Mutating a nanobody against a granulovirus chitin-binding protein

The target was the chitin-binding type-2 domain-containing protein of Cnaphalocrocis medinalis granulovirus.

Target sequence: MLNRQHKQRETIGDWYNNRNTPDIENCQQYYNRLGILMSCPHDQRFDIVNTHDCRHYYLTNCKNRYNASFISCENIYNMLPTIEPFRNCNQYIDCSNNHLYTCPPQHNYDIELQKCLPKELVECGSRE

Starting nanobody, numbered sequentially rather than by an antibody scheme: EVQLVESGGGLVQAGGSLRLSCVASGIILSEFYNAWYRQPPGNERDWVATIRGSTIKYADSVKGRFTVSRDNAKNTLYLQMNSLEPEDTATYYCWDVTNDIWGQGTLVTVSS

This is the structural model for those sequences.
């Protein structure tokens, strides 16, 4: 049971050895702890500030790494409802029919919860 | 079966302090996004504070006077209110934003 743990007892050295590292040039790429090159999903970028993992494009600061533009609904033929955030924080898009929806007044679209919430509760990131 | 119950409200003089509790049952608060709102008499609900993971944010009107905390062992969210003013008079609600569940509210009255 000892190592079921990602226990809070990990030393800084162990944490460092067990985490992903960024690709120096491309924000969508990173190396896992085995040194294997990996890619984030098309709507995500590798976050070096907080999570050391892939995070949604709008919520990731790529710093000096190349950050290819994200375009909602770009890369999928959507036979099923797929809801994605839009570049305006108060909007989201249903990729199955390309309908753009606007949240109620004083609400923004929360990417993680996938619903409109009062604007005080939503992290817009790079959305307008 | 999921329920949030606020307590700790009451009458207090201006400058005083109160600690509100929100006890959750049927869910584990530490895994969710929670908020405190308040509704002054005759007005709409106003945002007071949020806790999301380790991030806590406050409305400007309460910053420095109110503190949110969570006791995971007791599955309880707290709002410590210091330096209370008459304008803090309201019914205070906790909200589990993730599951969209509100408590019943607890009344705080601040007399001058």
């Amino acid at each position: 049971m000892l190592n079921r743990q990602h226990k809070q007892r990990e030393t800084i050295g162990d944490w460092y050895n067990n985490r992903n590292t960024p690709d120096i040039e491309n924000c969508q790429q990173y190396y896992n702890r085995l040194g294997i090159l990996m890619s984030c999903p098309h709507d995500q970028r590798f976050d070096i500030v907080n999570t050391h993992d892939c995070r949604h494009y709008y919520l990731t600061n790529c710093k000096n790494r190349y950050n290819a533009s994200f375009i909602s609904c770009e890369n999928i033929y959507n036979m099923l409802p797929t809801i994605e955030p839009f570049r305006n924080c108060n909007q989201y898009i249903d990729c199955s029919n390309n309908h753009l929806y606007t949240c109620p007044p004083q609400h923004n679209y929360d990417i993680e919860l996938q619903k409109c919430l009062p604007k005080e509760l939503v992290e817009c990131g790079s959305r307008e | 079966e999921v329920q949030l119950v606020e307590s700790g409200g009451g009458l207090v003089q201006a400058g005083g302090s109160l600690r509100l509790s929100c006890v959750a049952s049927g869910i584990i608060l530490s895994e969710f996004y929670n908020a405190w709102y308040r509704q002054p008499p005759g007005n709409e609900r106003d945002w007071v504070a949020t806790i999301r993971g380790s991030t806590i944010k406050y409305a400007d009107s309460v910053k420095g006077r109110f503190t949110v905390s969570r006791d995971n062992a007791k599955n309880t969210l707290y709002l410590q209110m210091n330096s209370l003013e008459p304008e803090d008079t309201a019914t205070y609600y906790c909200w589990d934003v993730t599951n969209d569940i509100w408590g019943q509210g607890t009344l705080v009255t601040v007399s001058s």

All structures and effects on binding were computed by a predictive model rather than measured.

The first trial was Y33L/V97L. In the binder's CDR1, Y33 lay against target L121 and hydrogen-bonded to its backbone; in CDR3, V97 touched target L117 and L121 and made a backbone hydrogen bond to K115. The variant's predicted affinity sank far below that of the start, which remained the running best. No reliable pose emerged. Leucine cannot supply tyrosine's side-chain hydrogen bond, but either mutation could have been responsible.

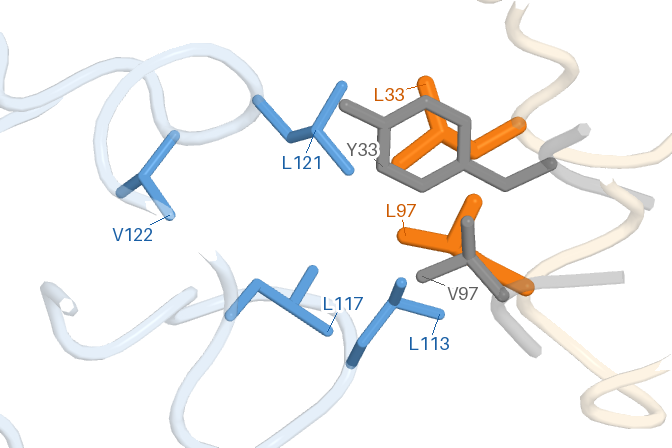
Y33L/V97L with target L113, L117, L121 and V122, showing old side chains in gray, new ones in orange and target residues in blue. Only one of the repeated predictions is pictured each time, with dashes for its possible hydrogen bonds; the text counts only contacts that most of the models share.

Y33Q/T98S replaced the same tyrosine along with CDR3's T98, which made a backbone hydrogen bond to target K115. With this pair, predicted binding weakened sharply. The model could not place the binder with confidence, leaving the cause uncertain.

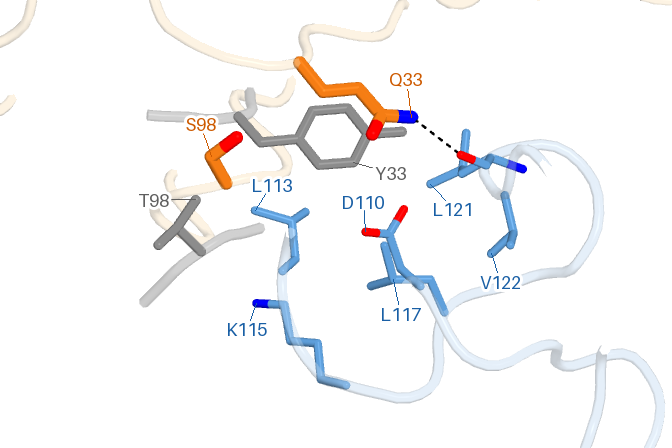
Y33Q/T98S with target D110, K115, L117 and L121.

R52N/W95Y changed a CDR2 arginine that formed salt bridges with target D110 and E112, and a CDR3 tryptophan resting on target P118 and L121. In this variant, the modelled interaction was greatly weakened. There was no trustworthy pose, though losing a positive charge beside two acidic residues was a plausible cost.

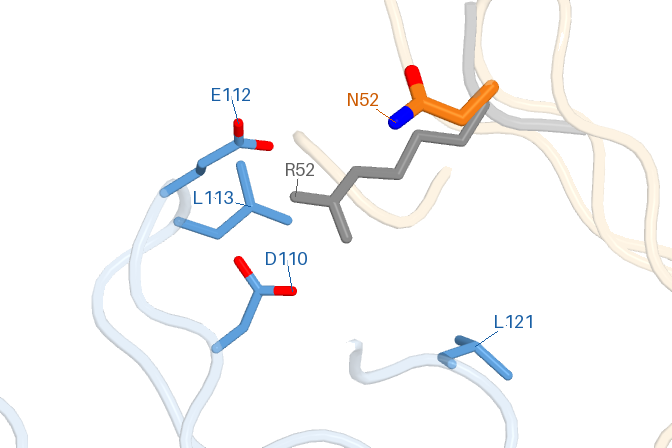
R52N, overlaid on the earlier pose, with target D110 and E112.

G53Y/W95Y paired the same tryptophan mutation with one at CDR2's G53, which had no steady target contact. The variant's predicted affinity rose above the start, making it the running best. Y53 lay against target N50, T51 and R55, while Y95 only grazed target L121. Binder S54 gained a hydrogen bond to target N50, and binder K57 one to the target's E120 backbone, although R52 now sat near the like-charged target R55 and V97 left target L117. Since W95Y appeared in both this trial and the previous one, the new ring at 53 was the likelier source of the gain.

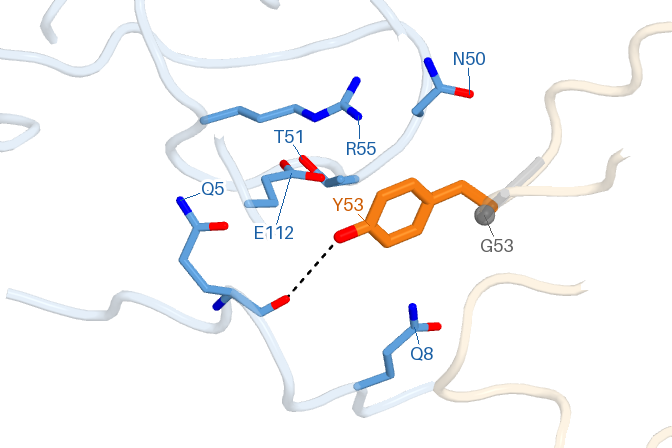
G53Y, with the old binder overlaid on the new pose, beside target N50, T51 and R55.

Next came T55L/Y95I. CDR2's T55 hydrogen-bonded to target N50, and Y95 had its faint contact with target L121. With these mutations, predicted binding weakened, and neither was kept. L55 leaned on target E123, and I95 made no consistent contact. The lost hydrogen bond or the lost ring may have mattered.

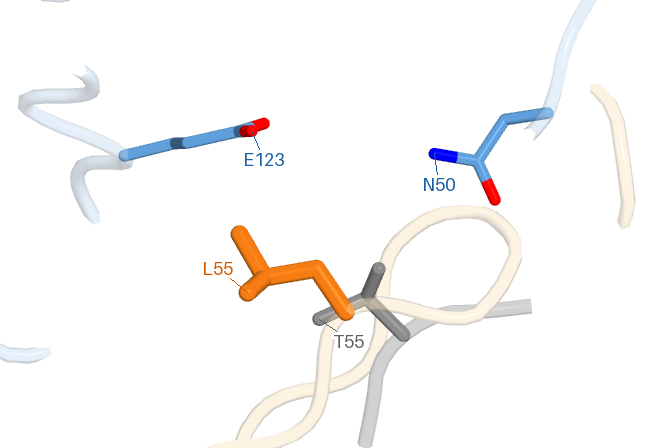
T55L with target N50 and E123.

T98I altered a threonine that by now rested on target L113. In this variant, the modelled interaction was preserved, and the running best stayed unchanged. Isoleucine touched the same leucine, while elsewhere new hydrogen bonds accompanied the loss of the salt bridge to target D110. Extra hydrophobic surface here apparently offered little.

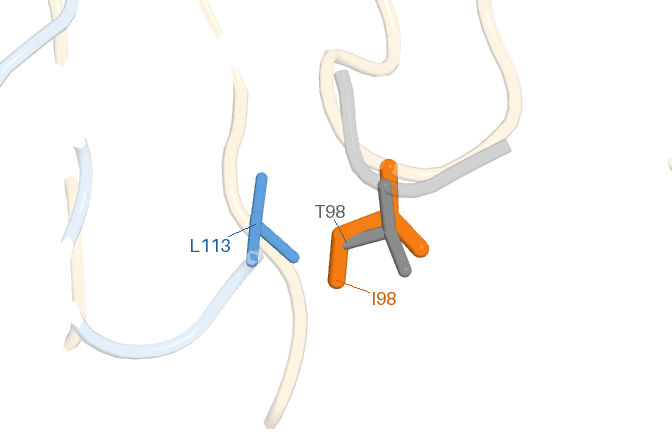
T98I with target L113.

Y33T/S54T changed the tyrosine on target L121 and the CDR2 serine bonded to target N50. The variant's predicted affinity climbed above the running best, and both mutations were carried forward. T33 scarcely reached target L121, but T54 kept the bond to N50 and added a backbone one. Binder T50 now touched target L121 and bonded to the E120 backbone, and binder T55 bonded to target E123, while R52 lost its bridge to target D110. A smaller residue at 33 may have let CDR2 settle closer, or the branched threonine at 54 may have steadied the loop.

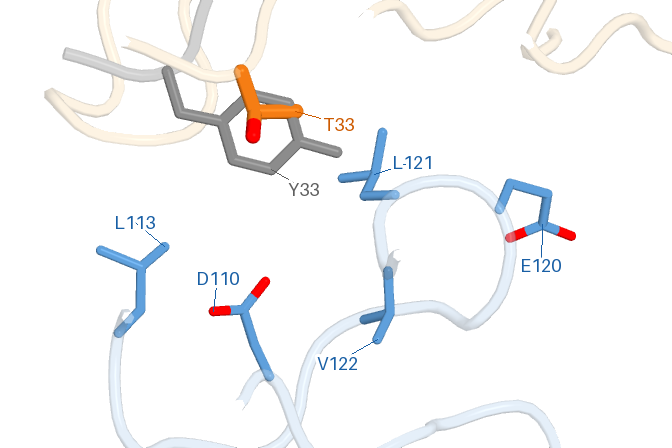
Y33T with target D110, E120 and L121.

Y95R replaced the tyrosine that brushed target L121. With Y95R, predicted binding weakened, so tyrosine stayed. Arginine brushed the same leucine, but framework Y37 lost its contact there, and K57 lost its bond to the target's E120 backbone. A flexible, charged side chain probably suited this hydrophobic spot poorly.

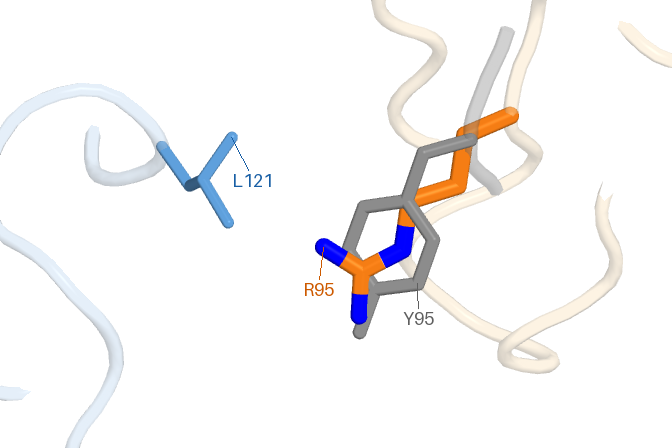
Y95R with target L121.

T33L/Y53R changed the threonine near target L121 and the tyrosine covering target N50, T51 and R55. In this variant, the modelled interaction was greatly weakened. L33 only skimmed target L113, L117 and L121, and R53 found no stable partner. Binder R52 regained its bridge to target D110, which apparently could not offset losses that included the ring's packing.

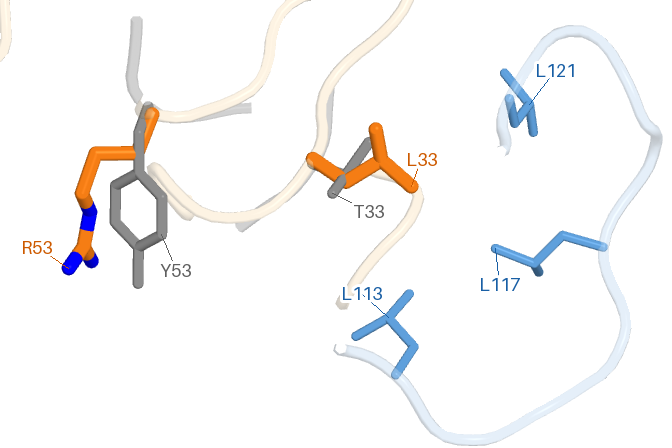
T33L/Y53R, with the old binder overlaid on the new pose, beside target L113, L117 and L121.

F32I mutated a CDR1 residue with no steady target contact. The variant's predicted affinity rose, and it became the running best. Isoleucine made no steady contact either, and binder T54 lost its backbone bond to target N50. The contacts did not explain this gain.

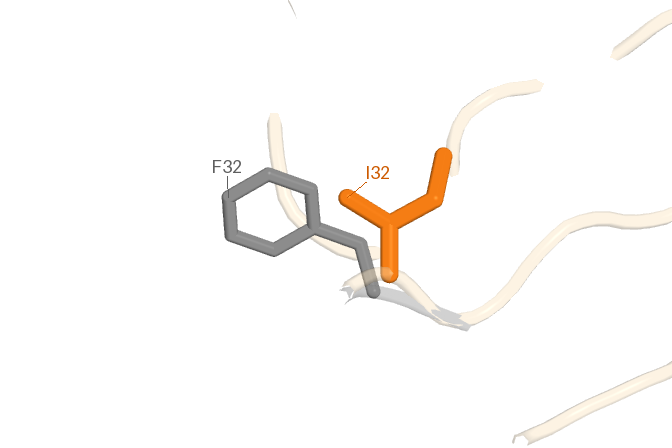
F32I, with no target residue close enough to draw.

R52W replaced the arginine that paired with target E112 while sitting close to target R55. With R52W, predicted binding weakened, and arginine was retained. Tryptophan spread across target E120 through E123 and bonded to the L121 backbone, but binder T55 lost its hold on target E123, and K57 its bond to the target's V122 backbone. The salt bridge and these neighboring contacts seemed worth more than the added packing and relief of charge repulsion.

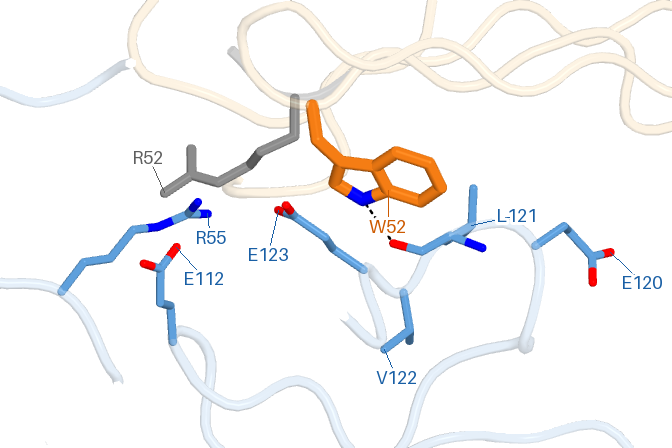
R52W with target R55, E112 and E120 through E123.

Y53R was then tried alone, changing the ring on target N50, T51 and R55. In this variant, the modelled interaction was severely weakened. No dependable pose was found. Here the loss belonged to position 53, probably because arginine gave up aromatic packing and brought a positive charge toward target R55.

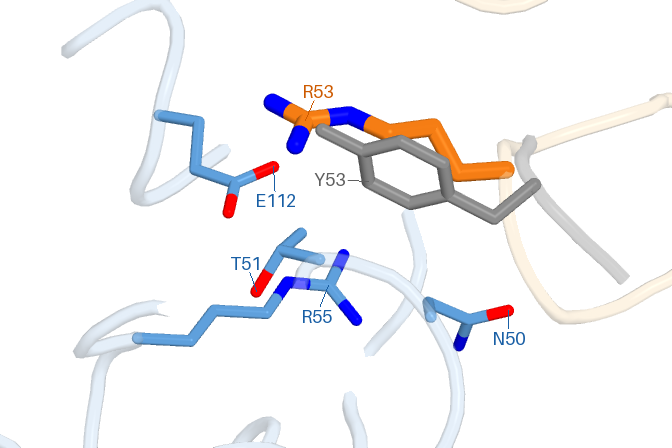
Y53R, overlaid on the earlier pose, with target N50, T51, R55 and E112.

T33W/Y53V changed that same ring and the threonine grazing target L121. The variant's predicted affinity fell far below the running best, and its placement was uncertain. Valine may have been too short to stand in for tyrosine, or tryptophan too bulky at 33.

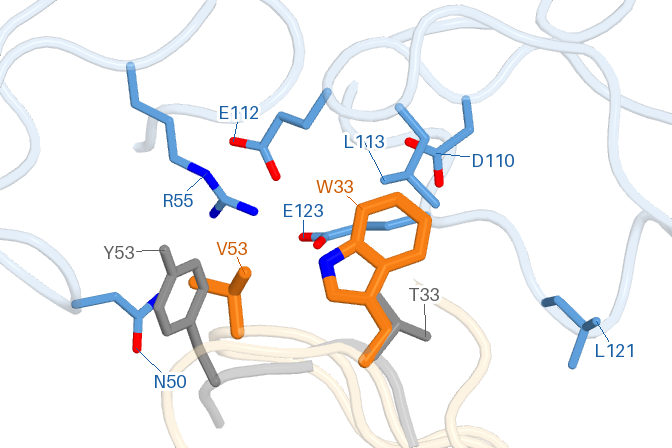
T33W/Y53V, overlaid on the earlier pose, with target N50, R55 and L121.

Y53E/V97Y altered Y53 again, together with the valine resting on target L121. With this pair, predicted binding weakened greatly, again without a credible pose. Glutamate might in principle have paired with target R55, so the result hinted that position 53 needed more than a complementary charge, although crowding at 97 could also explain it.

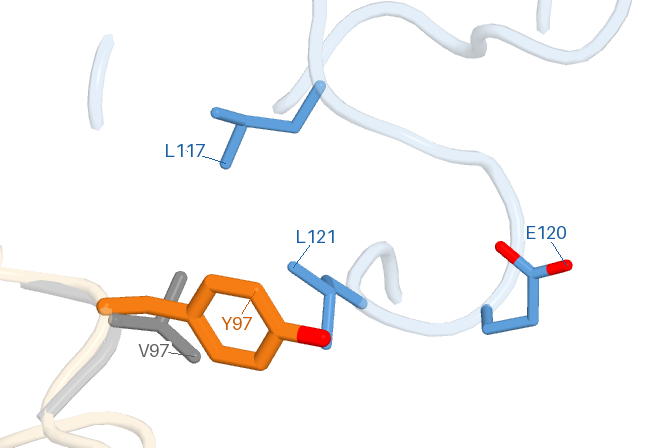
V97Y, overlaid on the earlier pose, with target L117, E120 and L121.

T55F replaced a threonine that touched and hydrogen-bonded to target E123. In this variant, the modelled interaction was strengthened, giving a new running best. F55 lay across target V122 and E123, and T54 recovered its backbone bond to target N50. Covering the valine and the glutamate's nonpolar stem probably outweighed the threonine's lost bond and binder K57's lost contacts with target E120 and V122.

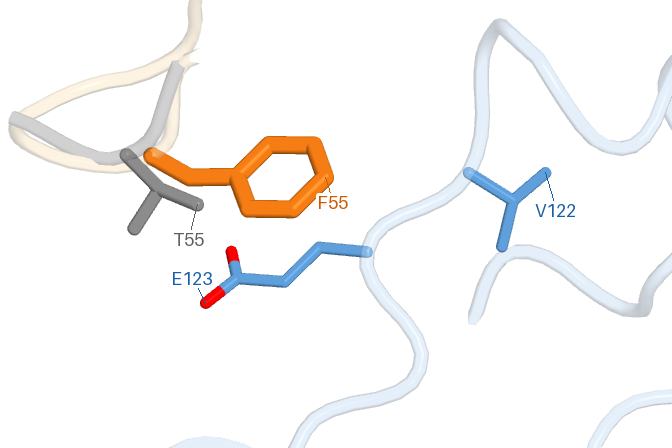
T55F with target V122 and E123.

T98S removed a methyl group from the threonine on target L113. The variant's predicted affinity stayed level with the running best, which kept T98. Serine made only glancing contact with that leucine, suggesting this packing contributed little.

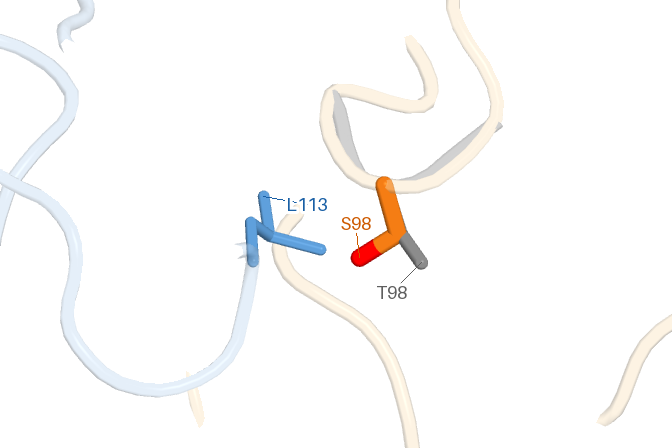
T98S with target L113.

F55L changed the ring spanning target V122 and E123. With F55L, predicted binding weakened. Leucine reached only E123 of the two, and binder T98 slipped off target L113, although K57 regained contacts with target E120 and V122. The broader reach of phenylalanine seemed to matter beyond hydrophobicity alone.

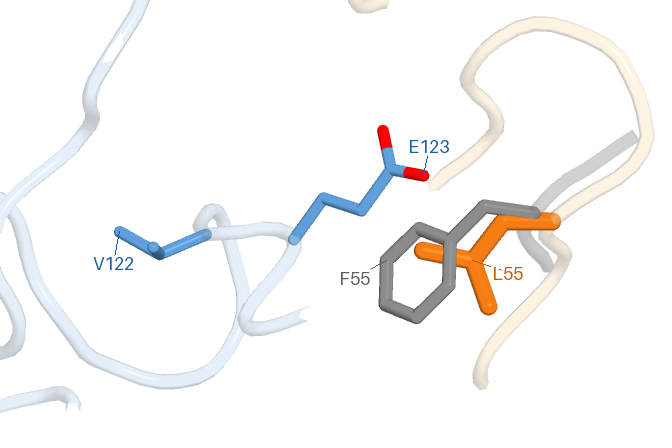
F55L with target V122 and E123.

The overall best design carried F32I/Y33T/G53Y/S54T/T55F/W95Y and was predicted to bind far better than the start, with a confidently modelled interface.

Final sequence: EVQLVESGGGLVQAGGSLRLSCVASGIILSEITNAWYRQPPGNERDWVATIRYTFIKYADSVKGRFTVSRDNAKNTLYLQMNSLEPEDTATYYCYDVTNDIWGQGTLVTVSS

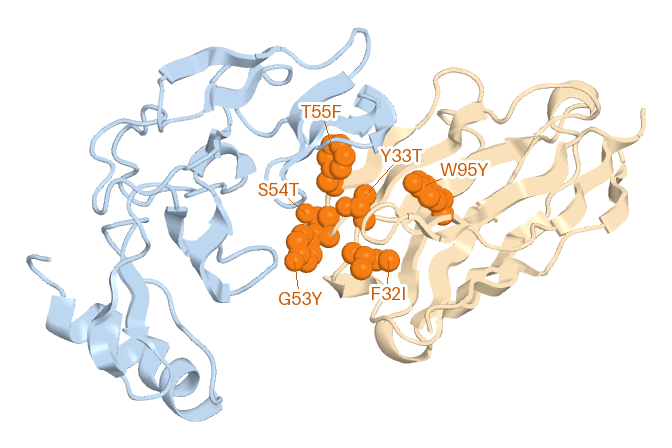
The final complex, with the target in pale blue, the binder in pale orange and side chains that differ from the start as orange spheres.

Against this target, the predictions favor an interface led by the binder's CDR2. They favor tyrosine at 53 against target N50, T51 and R55, a small hydrogen-bonding residue at 54 for target N50, phenylalanine at 55 over target V122 and E123, and arginine at 52 for target E112. Binder T50 and K57 bond to the target backbone at E120 and K119, while binder Y37, T50 and V97 surround target L121 and W47 rests on target E120.

Elsewhere in the binder, isoleucine is favored at 32 for unexplained reasons, threonine at 33 and tyrosine at 95 are supported mainly as members of pairs, and position 98 tolerates serine, threonine or isoleucine. The predictions argue most strongly against giving up the ring at 53, and also against tryptophan at 52, leucine at 55 and arginine at 95.